A phenylalanine on one strand of the target, a bacterial YbgC/FadM family acyl-CoA thioesterase, offered a 73-residue minibinder both a ring to lean on and a backbone to pair with. Every structure and binding outcome described here was computed, and none was measured.

Target: MSTPPRTAIEFRVRYAETDQMGVVYHANYLVWCEMARTELIRQRGPSYAELERDGVLLAVADVSMRFHSPARYDDPIRAESWIEEIRSRTVTFAYEILRLEDPGNAAPERLVTAQTRLIALGHDTRPRKLPPELIHALENG

Starting design: RRRVRFPDPDAALEVKATMIAEGLARLSVRKLGSDDPADRAEAVVPVSSGSFPDVLEAIKEFLDENVVYEPEQ

This is the structural model for those sequences.
């Protein structure tokens, strides 16, 4: 079984993302997921900003996150996203967040796994079908 | 008052949010593999919309109320 291609972003954890002990607030991992999803969309088709200008909004229908280990200030992070499922009005993204290898680590460590299901809306906020060109772009990237 | 500990070397923490109606979300957190009621929480909360910032804020507030981070001493 082939796995879907993944898009990734890499960065170091910033102070603004952490509590006073230097540990990333749980909700900030979802921000990293959104950043990775936005980059995936940009790489395959129109950017998310362009989709919105064209009358297609992707709203959150479901979120699921599993926290395995925390990230800390200045950790090297890789946030990966991929398409889990596409339906007529919804697209589900999956994510994996890793702490990368550095001098003290032998291999990347899984920190978070997650999924978000997004539903397409028009600017009138009613559900709509995903544009066929977007489906094609997401499936063939 | 926060009850669900993280990190936990023996268990992952699972957080879910589902939009159940316009303006409402069901949020939950639990320690995977535990049947202890103290290791989970659930709430239905108002959310202005399904936009990412609105859902993110709801999740942030829910976790701030229900999860404690207790690093190893």
């Amino acid at each position: 079984m082939s796995t879907p291609p993944r898009t990734a972003i890499e960065f170091r954890v910033r102070y603004a993302e952490t509590d006073q002990m230097g540990v990333v607030y749980h909700a900030n991992y979802l921000v990293w997921c959104e950043m990775a999803r936005t980059e995936l969309i940009r790489q395959r088709g129109p950017s998310y900003a362009e989709l919105e200008r064209d009358g297609v909004l992707l709203a959150v229908a479901d979120v699921s996150m599993r926290f395995h280990s925390p990230a800390r200030y200045d950790d090297p992070i890789r946030a990966e996203s991929w398409i889990e499922e596409i339906r007529s009005r919804t697209v589900t993204f999956a994510y994996e967040i890793l702490r990368l290898e550095d001098p003290g680590n032998a291999a990347p460590e899984r920190l978070v796994t997650a999924q978000t299901r997004l539903i397409a809306l028009g600017h009138d906020t009613r559900p709509r079908k995903l544009p066929p060109e977007l489906i094609h772009a997401l499936e063939n990237g | 008052r926060r009850r669900v500990r993280f990190p936990d070397p023996d268990a992952a923490l699972e957080v879910k949010a589902t939009m159940i109606a316009e303006g409402l979300a069901r949020l939950s957190v639990r320690k995977l593999g535990s049947d202890d009621p103290a290791d989970r929480a659930e709430a239905v909360v108002p959310v202005s919309s399904g936009s990412f910032p609105d859902v993110l804020e709801a999740i942030k507030e829910f976790l701030d109320e229900n999860v404690v981070y207790e690093p190893e001493q």

Below, names such as F67 denote target residues, and binder residues are given by position. The binder's second strand paired with the target strand from A61 to F67, while its helix lay against A27, L30, V31 and E34. This design was the first lead.

## Variant 1

The variant with F to R at position 6, F to G at 52 and I to A at 59 was predicted to bind worse. Position 6 had rested against H26, F67, S69 and P70, whereas arginine only grazed H26 and P70. Glycine abandoned L30 and E34, and alanine lost V63. The combined loss of nonpolar contact probably explained the decline.

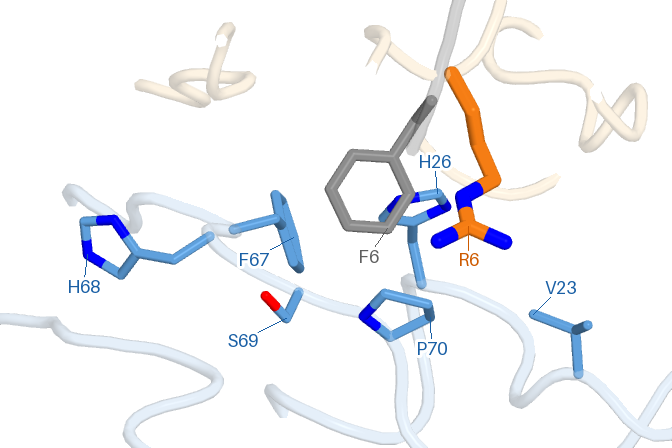
F to R at position 6 near H26, F67 and P70, with the old side chain gray, the new one orange and target residues blue. Dashes in these pictures mark polar contacts in a single prediction; only those that persist from model to model count as bonds in the text.

## Variant 2

Under K to Y at position 16, T to R at 18 and V to I at 55, the modelled interaction was disfavoured. Tyrosine spread across D62, V63 and S64, and isoleucine kept V60. Arginine lay against D62 without threonine's hydrogen bond, whose loss may have outweighed the added contact.

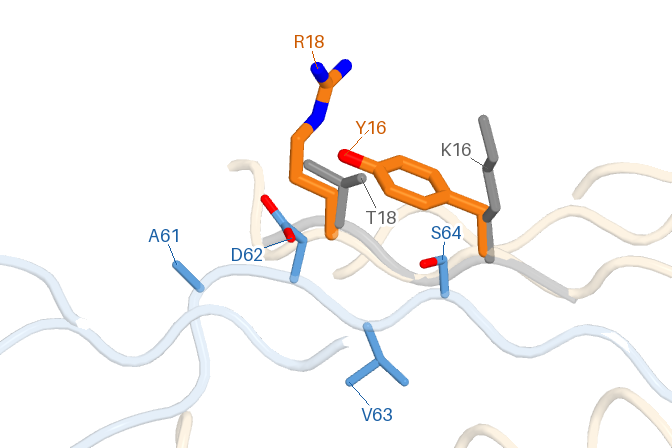
K to Y at position 16 and T to R at 18, beside A61 through S64.

## Variant 3

With A to P at position 12, L to A at 56 and Y to F at 69, predicted affinity increased. Proline only brushed F67 and H68, alanine kept A27 and L30 but released V31, and the ring at 69 moved from V23 to H26. Nearby, position 9 reached V23, while aspartate 10 met P70 and formed a salt bridge with R72. The smaller residue at 56 may have let the helix settle differently. All three replacements entered the current lead.

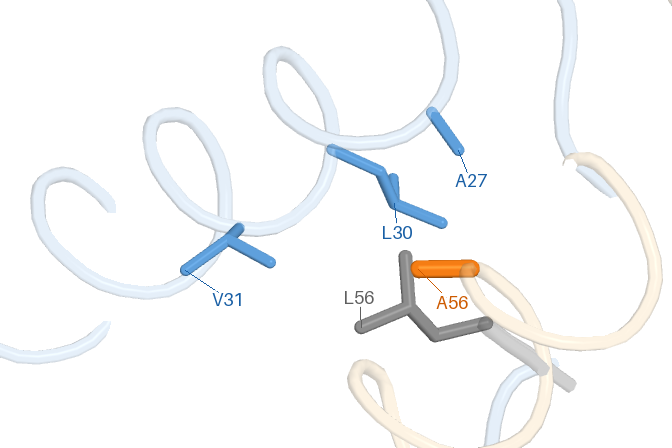
L to A at position 56, facing A27, L30 and V31.

## Variant 4

After P to S at position 12, P to N at 53 and I to L at 59, the computed interaction was severely undermined. Serine gained a hydrogen bond to H68, but asparagine lost proline's faint touch on E34 and leucine left A27. Positions 9 and 10 also lost their contacts, suggesting that the loop had shifted.

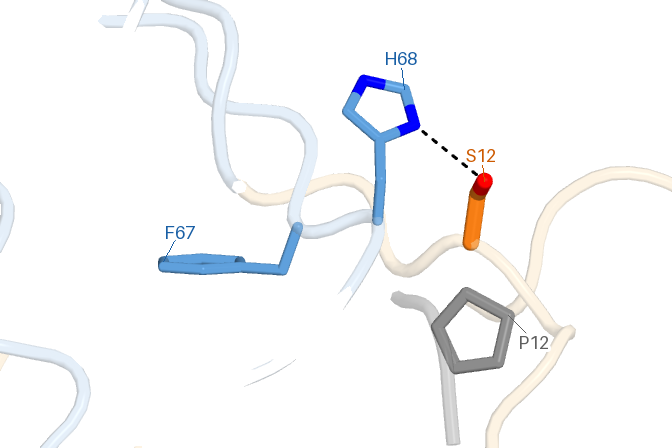
P to S at position 12, near F67 and H68.

## Variant 5

Combining P to N at position 53, V to W at 55 and I to Y at 59 gave what was predicted to be a far worse binder. Tryptophan hydrogen-bonded to the V60 backbone and reached A61 and V63, while tyrosine added L30 and M65. Asparagine again had no stable partner, and positions 9 and 10 again disengaged. The large rings may have displaced the helix, although the asparagine shared with variant 4 was also suspect.

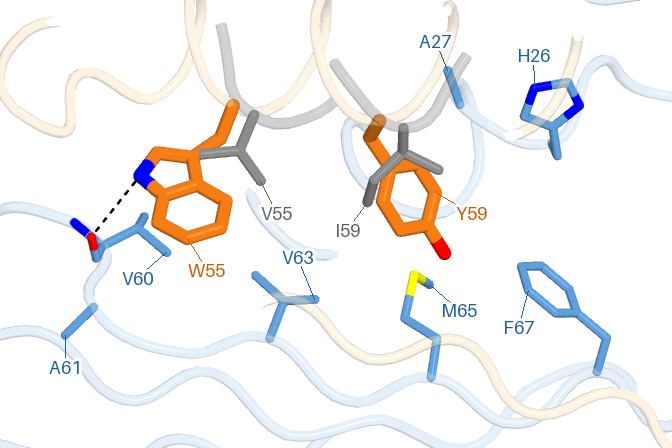
V to W at position 55 and I to Y at 59, near A27, V60, V63 and M65.

## Variant 6

As for D to G at position 10, V to I at 15 and A to G at 17, the binder ended up binding better in the model. Glycine 10 gave up the R72 salt bridge, while position 9 gained a backbone hydrogen bond to H26, perhaps through greater loop flexibility. Positions 15 and 17 kept their backbone bonds to M65 and V63, and isoleucine still lay against F67. All three were carried into the current lead.

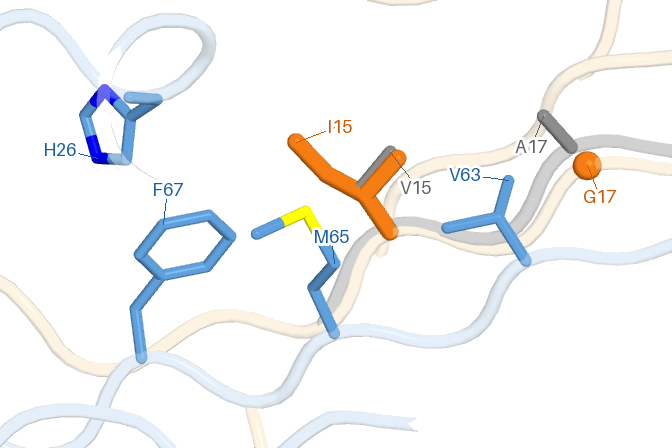
V to I at position 15 and A to G at 17, beside V63, M65 and F67.

## Variant 7

The variant with E to D at position 14, G to R at 50 and I to G at 59 was expected to bind worse. The shorter aspartate kept the salt bridge with R66 but no longer lay along its side chain. Arginine preserved the backbone bond to V60 and added contact with A59, whereas glycine lost A27. Reduced packing at 14 and 59 was a plausible cause, as was glycine's tendency to weaken helices.

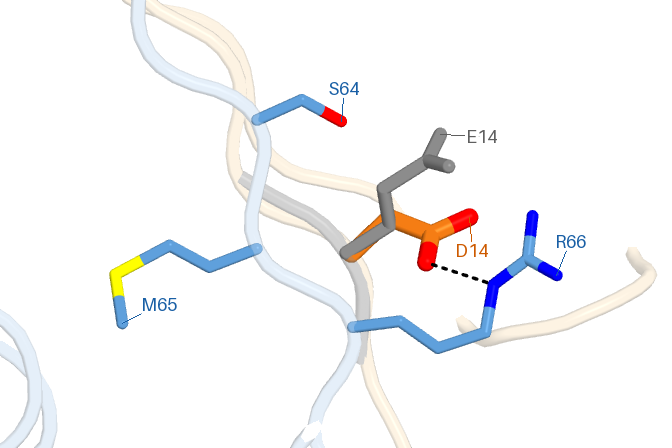
E to D at position 14, beside R66.

## Variant 8

Under L to V at position 27, S to T at 51 and K to R at 60, the predicted interaction was essentially unaffected. Positions 27 and 51 had no lasting target contact before or after, and arginine, like lysine, only skimmed A27. The current lead was kept.

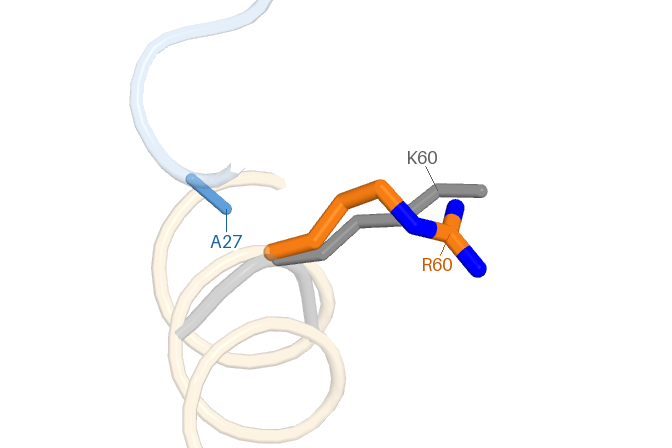
K to R at position 60, near A27.

## Variant 9

With L to W at position 13, I to V at 15 and R to P at 30, predicted affinity fell sharply. Tryptophan retained H26 and F67, valine kept its strand pairing, and proline removed a positive charge near R66. However, position 9 lost its bond to H26, position 16 left S64 and position 32 left R66. Proline may have distorted the binder's third strand, or tryptophan crowded the site.

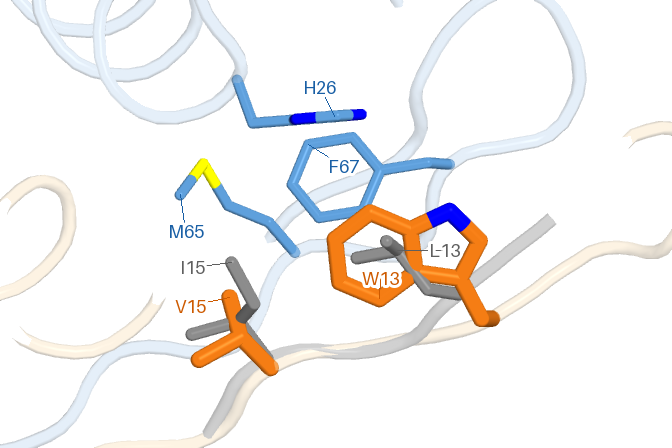
L to W at position 13 and I to V at 15, near H26, M65 and F67.

## Variant 10

After R to P at position 2, L to P at 13 and F to A at 52, the modelled interaction was greatly weakened. Position 2 stayed clear of the target, while proline 13, a poor strand residue, lost H26. Phenylalanine 52 had occupied a pocket formed by L30, C33, E34, R37, V60, T116 and L118, of which alanine reached only E34. Both losses probably mattered.

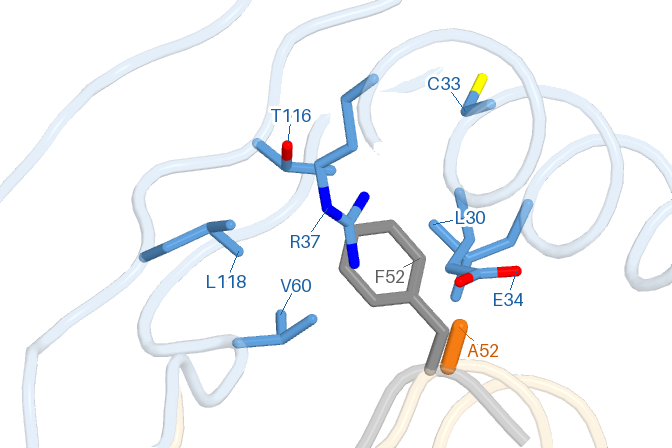
F to A at position 52, among L30, E34, R37, V60 and L118.

## Variant 11

Combining F to M at position 52, P to L at 53 and F to K at 69 gave a predicted weaker binder. Methionine kept much of the pocket but missed R37 and T116, and leucine gained V31 and firmer contact with E34. Lysine traded H26 for a salt bridge with D19. Position 9 also lost its H26 bond, so the new charge pair may have been poor compensation.

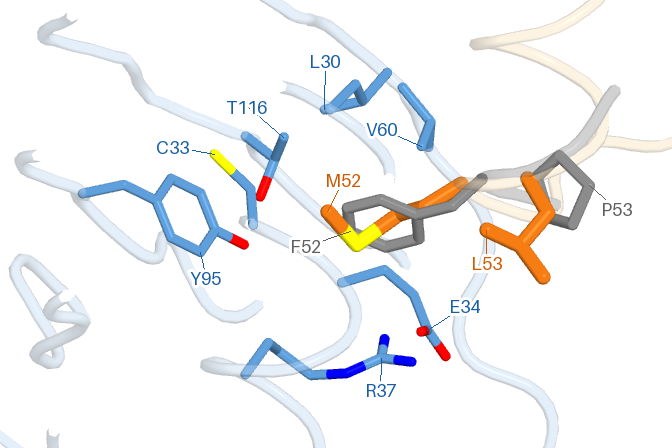
F to M at position 52 and P to L at 53, near L30, E34 and V60.

## Variant 12

As for K to H at position 16, M to I at 19 and L to I at 32, modelled binding remained about as before. The new side chains kept their respective partners, S64, A61 and R66. The backbone bond from 19 to A61 also survived, as befits a strand-friendly isoleucine. Nothing was carried forward.

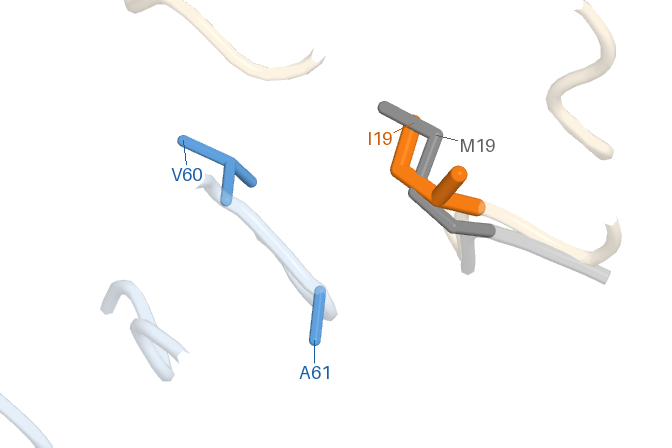
M to I at position 19, beside V60 and A61.

## Variant 13

The variant with L to I at position 13, M to I at 19 and F to T at 52 was predicted to bind about equally well. Both isoleucines preserved the earlier contacts. Threonine reached less of the pocket, but met L30, V31 and E34 and hydrogen-bonded to R37, which may have offset the missing ring. The current lead stood.

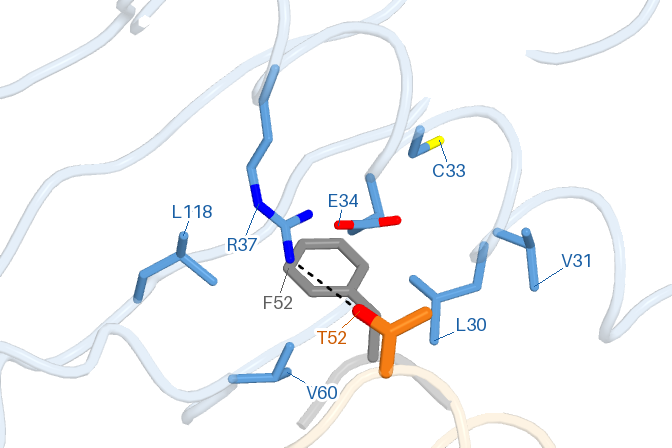
F to T at position 52, near L30, V31, E34 and R37.

## Variant 14

Under G to A at position 10, A to L at 56 and K to I at 60, the computed interaction was disfavoured. Alanine settled on P70, leucine regained V31 and isoleucine pressed against A27. Yet phenylalanine 52 lost C33, R37 and V60, suggesting that added bulk on the helix had levered it partly out of its pocket.

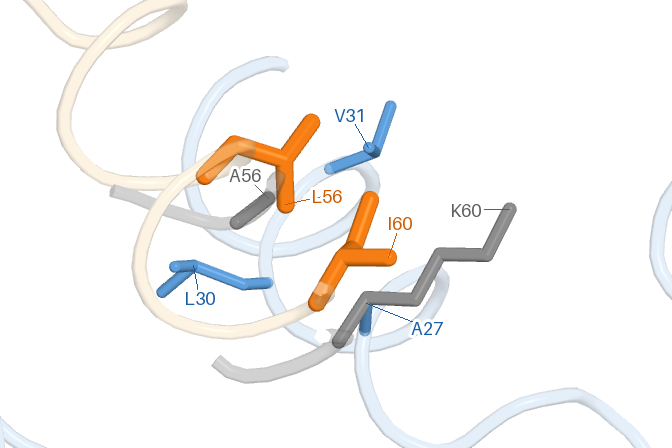
A to L at position 56 and K to I at 60, facing A27, L30 and V31.

## Variant 15

With I to V at position 15, T to S at 18 and I to V at 59, predicted affinity held roughly steady. The valines kept F67 and A27, respectively, and serine's hydroxyl preserved the hydrogen bond to D62. The missing methyl groups appeared dispensable, and the current lead was retained.

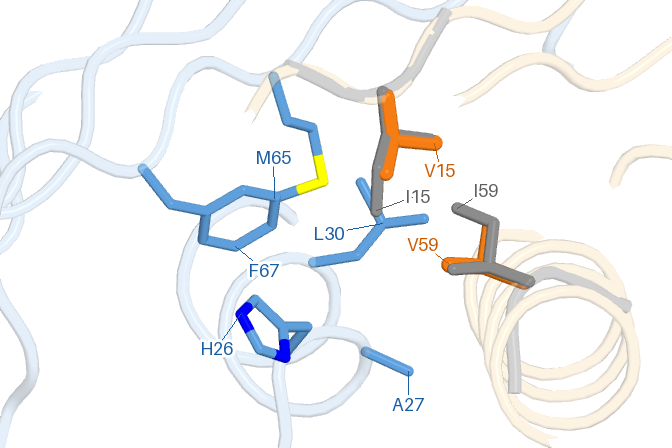
I to V at positions 15 and 59, near A27, L30, M65 and F67.

## Variant 16

After E to K at position 14, F to H at 52 and I to A at 59, the predicted interaction was badly undermined. No reliable complex emerged, so the new contacts were unknown. Lysine might have repelled R66, histidine suited the largely nonpolar pocket poorly, or alanine been too short for A27.

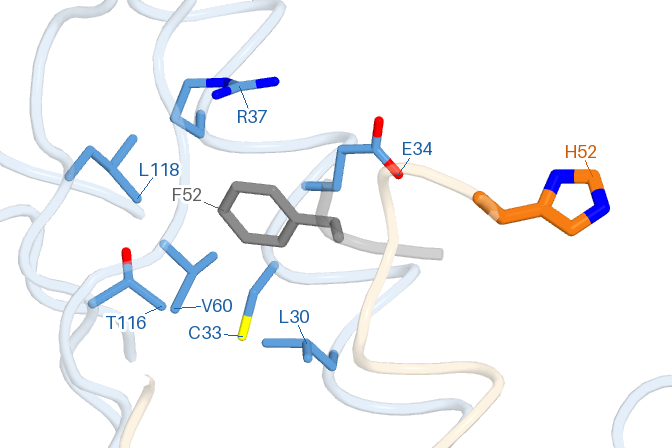
F to H at position 52, overlaid on the earlier design's pose near L30, E34, R37 and V60.

## Variant 17

Combining L to M at position 13, I to V at 15 and P to E at 53 was a neutral change in the model. Methionine covered H26 and F67 as leucine had, and valine kept M65 and F67. Glutamate, like proline, scarcely reached E34, which perhaps limited repulsion. None was adopted.

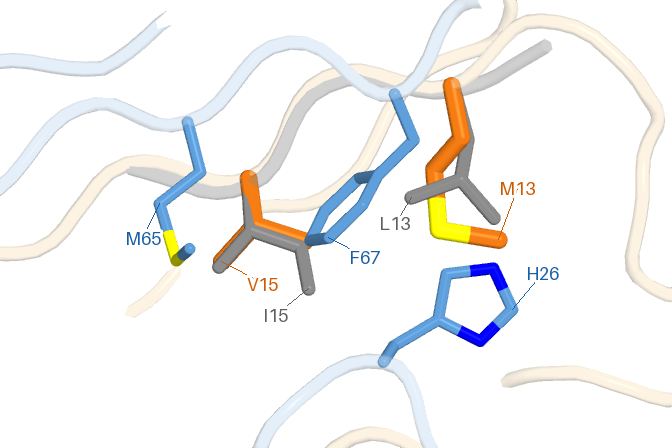
L to M at position 13 and I to V at 15, near H26, M65 and F67.

## Variant 18

As for E to M at position 14, I to L at 15 and F to I at 52, the binder was expected to do about as well as before. Methionine lay along R66 without a salt bridge, and leucine kept the M65 backbone bond but left F67. Isoleucine met L30, V31 and E34, as threonine had, while position 56 lost A27 and L30. The contacts did not explain why these losses were tolerated, and the current lead stayed.

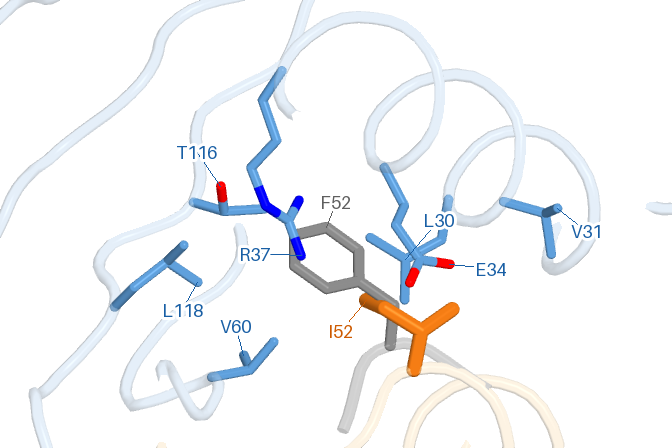
F to I at position 52, near L30, V31 and E34.

## The design and its site

The best design was variant 6, which included the replacements of variant 3. It had a confidently modelled interface and was predicted to bind better than the starting design.

Final design: RRRVRFPDPGAPLEIKGTMIAEGLARLSVRKLGSDDPADRAEAVVPVSSGSFPDVAEAIKEFLDENVVFEPEQ

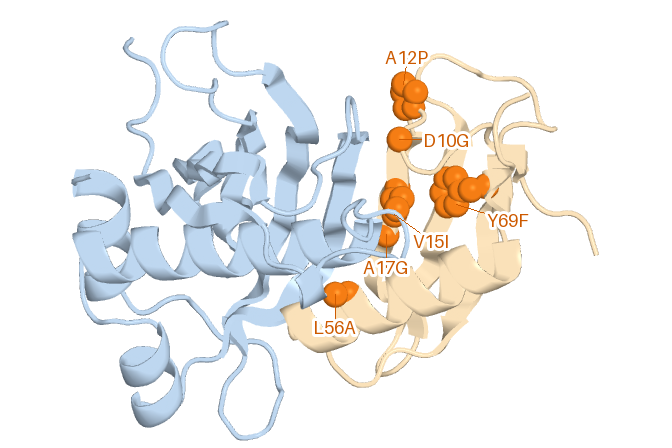
The final complex, with the target pale blue, the binder pale orange and side chains differing from the start as orange spheres.

Because replacements came in groups, individual preferences remained inferences. The predictions favoured backbone pairing of positions 13, 15, 17 and 19 with F67, M65, V63 and A61, and of position 50 with V60. Along the strand, they favoured medium nonpolar side chains at 13 and 15, a small hydroxyl at 18 for D62, and glutamate or methionine at 14 to lie along R66. Glycine at 10 and phenylalanine at 69 accompanied contacts with H26.

On the helix, they favoured phenylalanine or a beta-branched residue at 52, alanine at 56, and isoleucine or valine at 59 against A27. They weighed against variants carrying glycine, alanine or histidine at 52, asparagine at 53, lysine at 14, proline in the strands, or added bulk at 55, 56 and 59, even where that bulk made new contacts.